# Design review of a minibinder for a Polaromonas HPt domain-containing protein

The target is an HPt domain-containing protein from Polaromonas.

Target sequence: MSTQQQLFQQFLDEQRREYGRSLPGKLGQIEAQWRLAAAVPSAAEPLAQLERLAHTLAGTAGTLGYMATGHAAKALELLLQEAAQAGAGGPGLHAEIERAICCLQDSLPDAAVVPPGAPTQTPDNSPDNPKAAT

Starting binder sequence: SDLLEEAEKFQKEADSFLDKAWDFLKGPVSKKDYDILDVILDILEFKAVKLEAAAEDEDDPEEFKKILKRIRSKIKKIKKIIKIKKKKFK

The two are predicted to dock like this:
């Protein structure tokens, strides 16, 4: 292993650690967006934005080694896709979404824990599902 | 003033990261590290887009747009190189 390769691994690990520290803020954004979507169920844009946030979190967290967070965000994304197809969904689906957000909160890493260096699976490919890069 | 300071700090940090990534890409890189780098570039792109959006409220947004456009162009170049180099993996 070259010294340059070791330095780059340390650099990548620093970026992964920084991302992990940002996760509570990203959860806050998701929670706020869910309040907007729930307050105006007939408006499609707040729910679509929430789906984009969940999609990006699932892919990014998973790739950077935060597997529990990635899986919880994917579960939330799937529920949001179901809600979008049903045109806002019913009371049962709202309760499932709220539970998924609670599970996402429980999945956040401890601030002192660095993810393992092991490879992570990307959560999904993009079979024409628009990705929220925002 | 505060937004300009934030944009200049972002530019400095992003340029440092992108220069290191550029040098690292000259040597052998694992598929896992390409995937990690690709995601980090997406995070930087997102930050640039957010700063561009915030800059629209400034009296003179053109300075911000020049800074952020330069960063996004650099990101685009590196992502293109990653795509080409990843073709070596099955």

Every structure and binding outcome here is predicted from a model of the interface, not measured.

1. F24A/I36F edits the starting design, which serves as the first parent. Binder Phe24, in helix 1, rests on target Gln5 and Phe8, and binder Ile36, in helix 2, meets target Leu12. The variant is predicted to bind more weakly and is set aside. The binder shifts, with Ala24 touching only target Phe8 and Phe36 reaching target Leu12, Arg16 and Leu64. The wider reach at 36 may not repay the loss of the ring at 24.

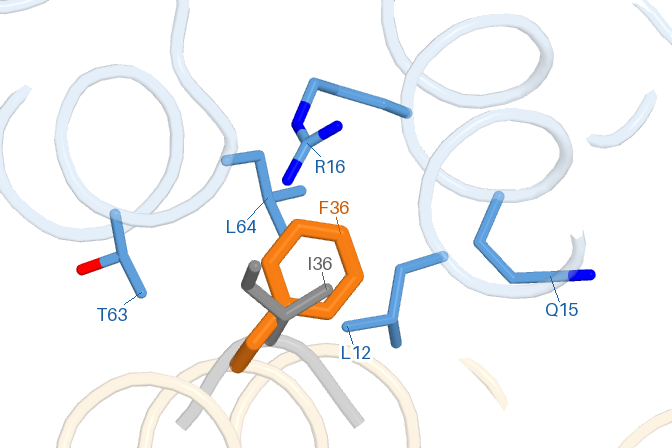
I36F beside target Leu12, Arg16 and Leu64, with the old side chain gray, the new one orange and target residues blue. Throughout, dashed lines are the polar contacts of just the one model drawn; the text goes by what most predictions agree on, which may be fewer bonds.

2. F17Y/I43M changes binder Phe17 in helix 1, which lies against target Phe11 and Gln15, and binder Ile43 in helix 2, against target Tyr19 and Thr60. Predicted binding is essentially unchanged, and the parent stays. Tyr17 keeps the same partners, while Met43 holds target Tyr19 and trades Thr60 for Leu64. Retaining an aromatic ring and a nonpolar chain probably preserves similar packing.

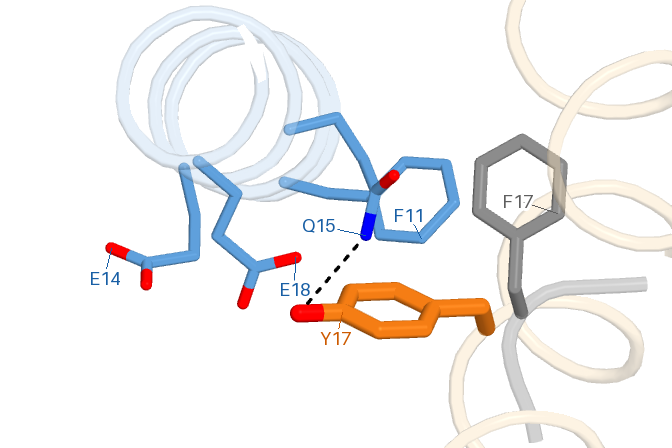
F17Y with target Phe11, Glu14, Gln15 and Glu18.

3. L41A/F46D alters binder helix 2, where Leu41 has no lasting contact with the target and Phe46 touches the target's last residue, Thr134. Predicted binding is improved, and the variant becomes the parent. Neither Ala41 nor Asp46 engages the target steadily, so the contacts do not explain the gain or show which edit supplies it.

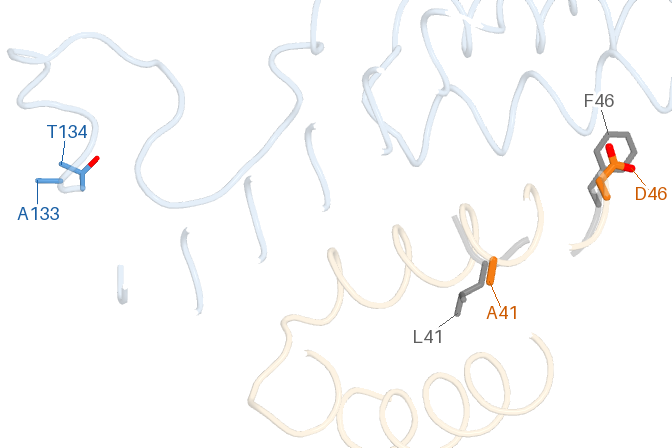
L41A/F46D with target Ala133 and Thr134.

4. F24L/D35Q replaces binder Phe24, which in this parent spans target Leu7, Phe8 and Phe11, and binder Asp35 in helix 2, which grazes target Thr63. Predicted affinity is much lower, and the edits are dropped. The binder moves, Leu24 reaches only target Phe8, and Gln35 still just brushes target Thr63. Leucine is hydrophobic but seems unable to cover this patch as a broad, flat ring does.

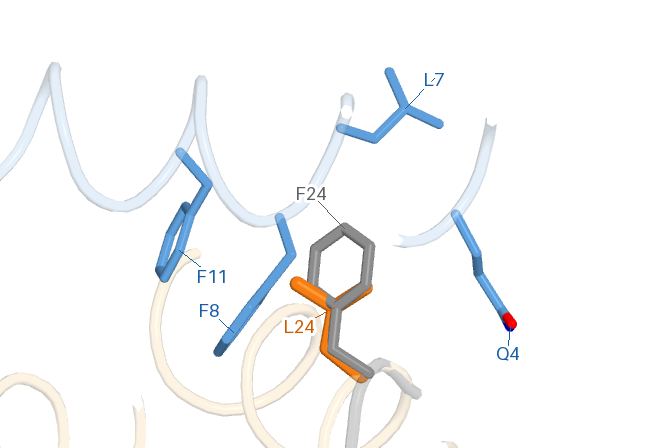
F24L with target Gln4, Leu7, Phe8 and Phe11.

5. F17L/F24D exchanges two rings in binder helix 1: Phe17, on target Phe11 and Gln15, and Phe24, on target Leu7, Phe8 and Phe11. The variant is a far poorer predicted binder and is discarded. It cannot be placed reliably on the target, so its contacts are unknown. A plausible cause is the cost of burying a charged aspartate against nonpolar side chains.

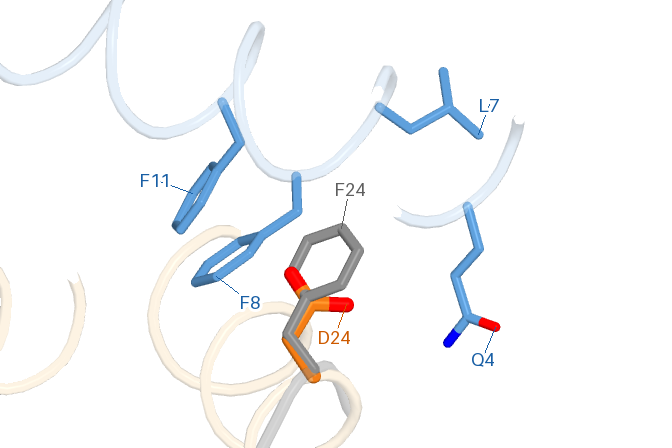
F24D laid onto the parent's pose, near target Leu7, Phe8 and Phe11.

6. K20Q/V39A involves binder Lys20 in helix 1, which lies along target Phe11, and binder Val39 in helix 2, which sits among target Thr60, Thr63 and Leu64. Predicted binding is reduced, so the parent stands. Gln20 touches target Phe8 instead, Ala39 loses target Thr60, and binder Leu37 leaves target Leu12. Both replacements offer less hydrocarbon surface, which likely loosens the fit.

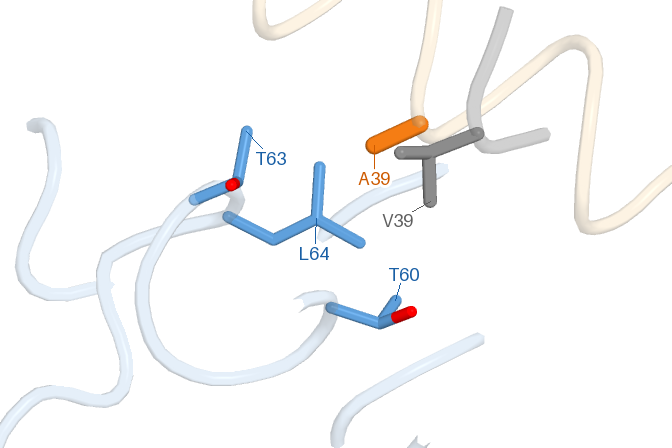
V39A with target Thr60, Thr63 and Leu64.

7. F24D/D33A changes binder Phe24, over target Leu7, Phe8 and Phe11, and binder Asp33 in helix 2, which touches target Phe8 and Leu12 and hydrogen-bonds to Gln9. The variant is predicted to bind much more weakly and is not kept. In a shifted pose, Asp24 retains only target Phe8, Ala33 has no steady partner, and binder Lys20 moves from target Phe11 to Phe8. Putting charge on the nonpolar patch while removing a hydrogen bond probably unseats both helices.

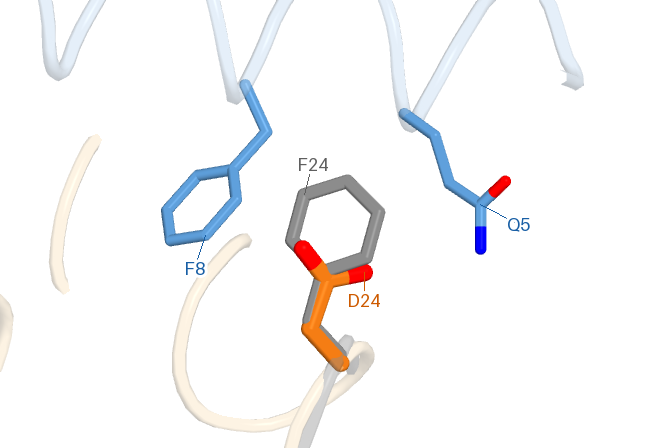
F24D near target Gln5 and Phe8, with the parent laid onto the new pose.

8. L37Y/K47L falls in binder helix 2, where Leu37 nestles against target Phe8 and Leu12 and Lys47 makes no consistent contact. Predicted binding is sharply reduced, and the parent is retained. Modelling yields no trustworthy arrangement of the complex. Tyrosine may be too bulky or polar for the space leucine fills, though an effect of K47L cannot be excluded.

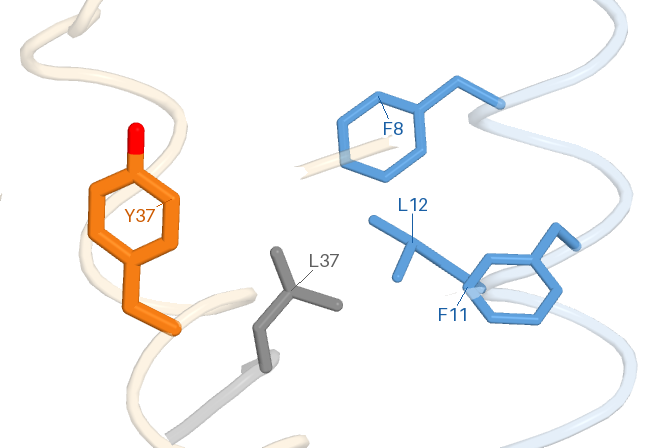
L37Y laid onto the parent's pose, near target Phe8, Phe11 and Leu12.

9. D33Y/D35K replaces two binder aspartates. Asp33 contacts target Phe8 and Leu12 and hydrogen-bonds to Gln9, while Asp35 skims target Thr63. Predicted affinity is far lower, and neither edit is kept. Tyr33 still bonds to target Gln9 and touches Leu12, and Lys35 settles on target Thr63. However, the binder shifts, and its Phe24 loses target Leu7 and Phe11. The larger side chains may push that ring off its patch.

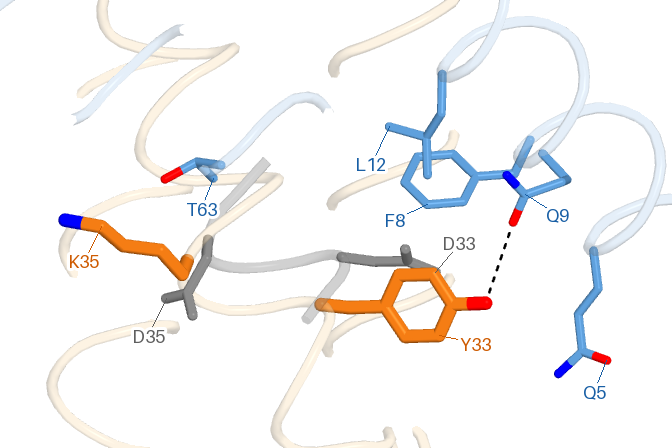
D33Y/D35K with target Phe8, Gln9, Leu12 and Thr63.

10. F17Y/V29I edits binder Phe17, against target Phe11 and Gln15, and binder Val29, which touches target Phe8 from the loop between helices 1 and 2. This is a poorer predicted binder, and the parent stays. Tyr17 keeps only target Phe11, and Ile29 has no stable contact. Since F17Y appears tolerated in variant 2, suspicion falls on Ile29, which may fit the loop poorly, but neither edit is tested alone.

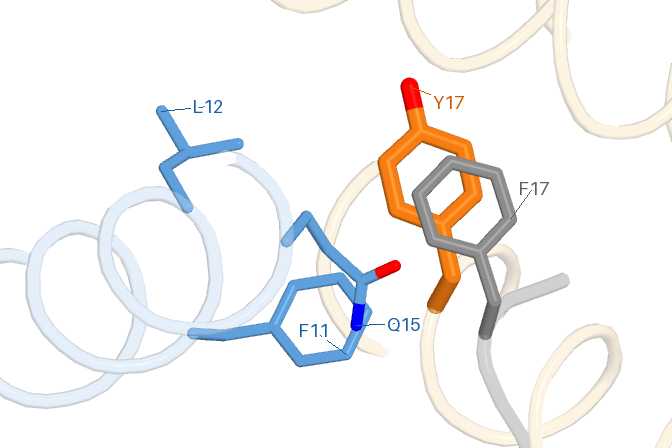
F17Y with target Phe11, Leu12 and Gln15.

11. E6M/K32E changes binder Glu6 in helix 1, which has no regular target partner, and binder Lys32 in helix 2, which touches target Ala118. The variant is predicted to bind more weakly and is dropped. Neither new residue holds a contact, and binder Phe24, Val29 and Leu37 lose target Leu7, Phe8 and Leu12, respectively. Reversing a charge beside binder Asp33 and Asp35 might disturb the start of helix 2.

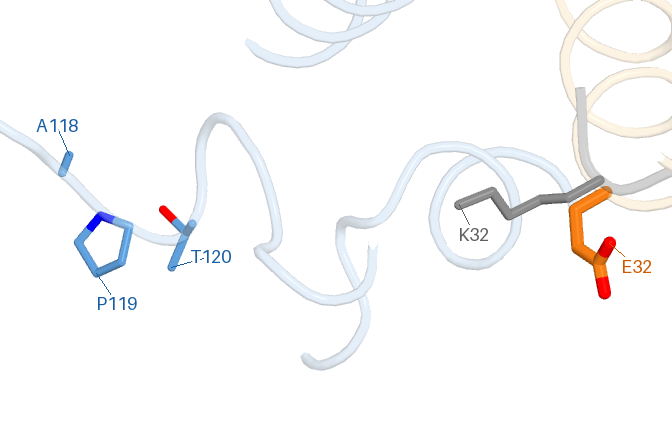
K32E with target Ala118, Pro119 and Thr120.

12. E13K/G27L alters binder Glu13 in helix 1, which sits near the similarly charged target Glu18, and binder Gly27 in the loop, which has no steady contact. The variant is predicted to bind more tightly and becomes the parent. Lys13 lies against target Glu18 and forms a salt bridge with it, while Leu27 reaches target Gln4. Turning repulsion into attraction and adding loop packing could each contribute.

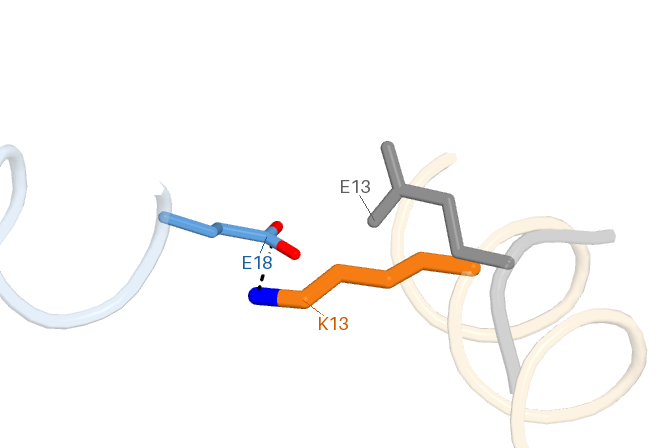
E13K with target Glu18.

13. I36W/I40L replaces two isoleucines in binder helix 2: Ile36, on target Leu12 and Leu64, and Ile40, on target Gln15 and Leu64. Predicted binding is greatly reduced, and the parent remains. Both positions keep their partners, and Trp36 adds target Arg16, Thr63, Ala118 and Pro119, with a hydrogen bond to the Thr63 backbone. Binder Asp33 loses target Leu12. The contacts hardly explain so large a drop, though crowding by a big ring would also fit variant 1.

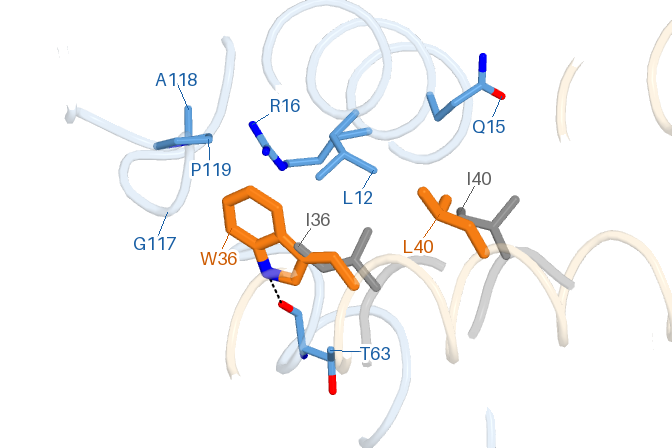
I36W/I40L with target Leu12, Gln15, Arg16, Thr63, Ala118 and Pro119.

14. A21V/V29L enlarges binder Ala21 in helix 1, which only just reaches target Phe11, and binder Val29 in the loop, which rests on target Phe8. Predicted affinity is higher, and both edits carry forward. Val21 now presses on target Phe11, and Leu29 keeps target Phe8. Fuller packing around these rings apparently outweighs the loss of the binder's Lys13 salt bridge and of its Asp33 and Ile40 contacts with target Leu12 and Leu64, respectively.

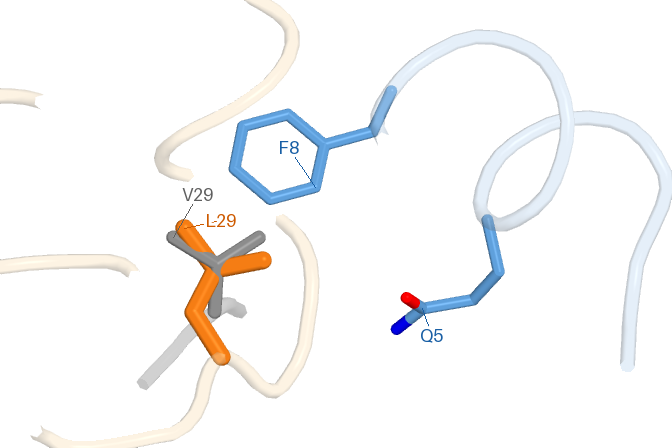
V29L with target Gln5 and Phe8.

15. L27I/D33I changes binder Leu27, now against target Gln4, Gln5 and Phe8, and binder Asp33, against target Phe8. The result is a much poorer predicted binder and is set aside. Ile27 merely brushes target Gln5, and Ile33 switches to target Leu12. The salt bridge returns, but binder Phe24 loses target Leu7 and the binder's Pro28 backbone loses its hydrogen bond to target Gln5. Isoleucine branches close to the backbone, which may stop this region from wrapping around target Phe8.

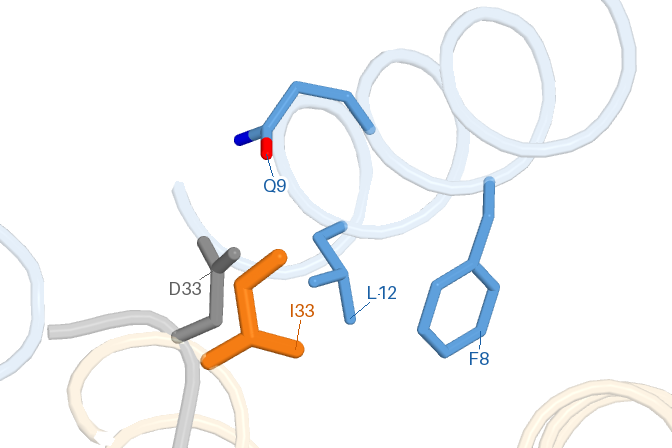
D33I with target Phe8, Gln9 and Leu12.

16. F17V/A53W edits binder Phe17, on target Phe11 and Gln15, and binder Ala53 in helix 2, which lacks a steady contact. Predicted binding is improved, making this variant the parent. Val17 touches only target Phe11, and Trp53 gains no partner. Binder Lys13 regains its salt bridge to target Glu18, while the binder's Pro28 hydrogen bond is lost. A smaller residue at 17 may let the charges meet, but an indirect effect of Trp53 is also possible.

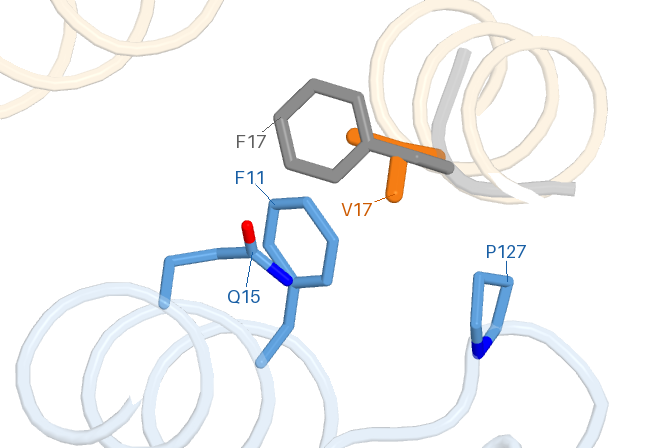
F17V near target Phe11, Gln15 and Pro127, with the parent laid onto the new pose.

17. F24I/L29T replaces binder Phe24, across target Leu7, Phe8 and Phe11, and binder Leu29, on target Phe8. Predicted affinity is lower, so the parent stands. Ile24 loses target Leu7, and Thr29 makes no lasting contact. Binder Asp33 and Leu37 also leave target Phe8, and binder Ile36 moves from target Leu12 to Leu64. The smaller side chains probably leave target Phe8 less well enclosed.

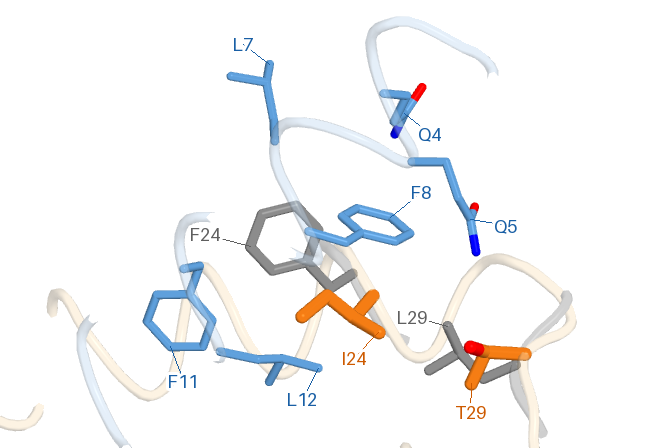
F24I/L29T with target Leu7, Phe8, Phe11 and Leu12.

18. V39L/I43Y changes binder Val39, among target Thr60, Thr63 and Leu64, and binder Ile43, one turn along helix 2 against target Tyr19 and Thr60. The variant is predicted to bind far more weakly and is discarded. Leu39 keeps its partners, but Tyr43 holds none, and the binder shifts, bringing its Ile40 onto target Phe11. Given that methionine seems tolerated at 43, the site may accept an aliphatic chain yet lack room for a rigid ring.

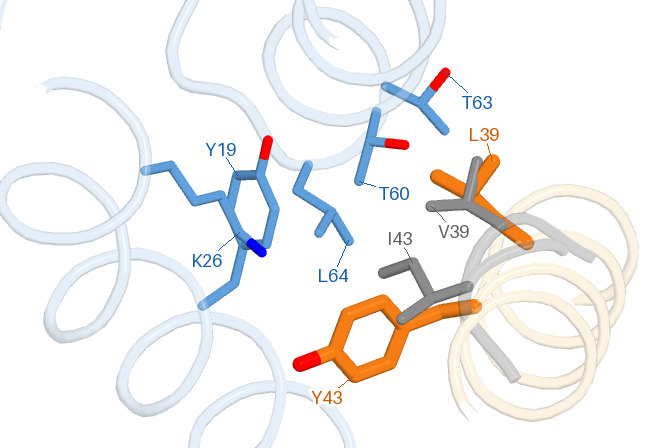
V39L/I43Y with target Tyr19, Thr60, Thr63 and Leu64.

The best design overall is variant 16, which carries E13K/F17V/A21V/G27L/V29L/L41A/F46D/A53W. It is predicted to bind much more tightly than the starting design, and its interface is modelled with confidence.

Final binder sequence: SDLLEEAEKFQKKADSVLDKVWDFLKLPLSKKDYDILDVIADILEDKAVKLEWAAEDEDDPEEFKKILKRIRSKIKKIKKIIKIKKKKFK

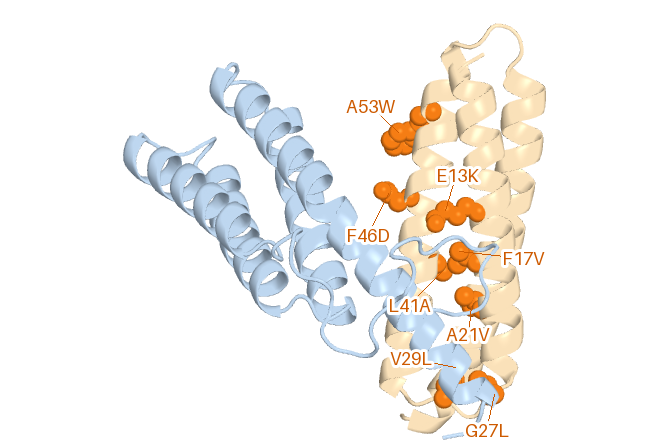
The whole final complex, with the target pale blue, the binder pale orange and side chains that differ from the start as orange spheres.

The predictions favor a binder that closely covers target Phe8 and Phe11. Binder Phe24 spans both rings and target Leu7, and every variant replacing it has lower predicted affinity, though always alongside another edit. Binder Leu27, Leu29, Asp33 and Leu37 surround target Phe8, while binder Val17, Lys20 and Val21 cover target Phe11, so position 17 need not be aromatic. A positive side chain at binder position 13 appears to suit target Glu18.

Along binder helix 2, the predictions favor medium-sized aliphatic residues: Ile36 on target Leu12, Val39 on target Thr60, Thr63 and Leu64, Ile40 on target Gln15, and Ile43 on target Tyr19 and Thr60. The paired edits argue against aromatic rings at binder positions 33, 36, 37 and 43, negative charge at 24 or 32, isoleucine at 27 or 29, threonine at 29, and giving up Asp33. Extra contacts elsewhere are not expected to help if they displace the binder from the target's Phe8 and Phe11.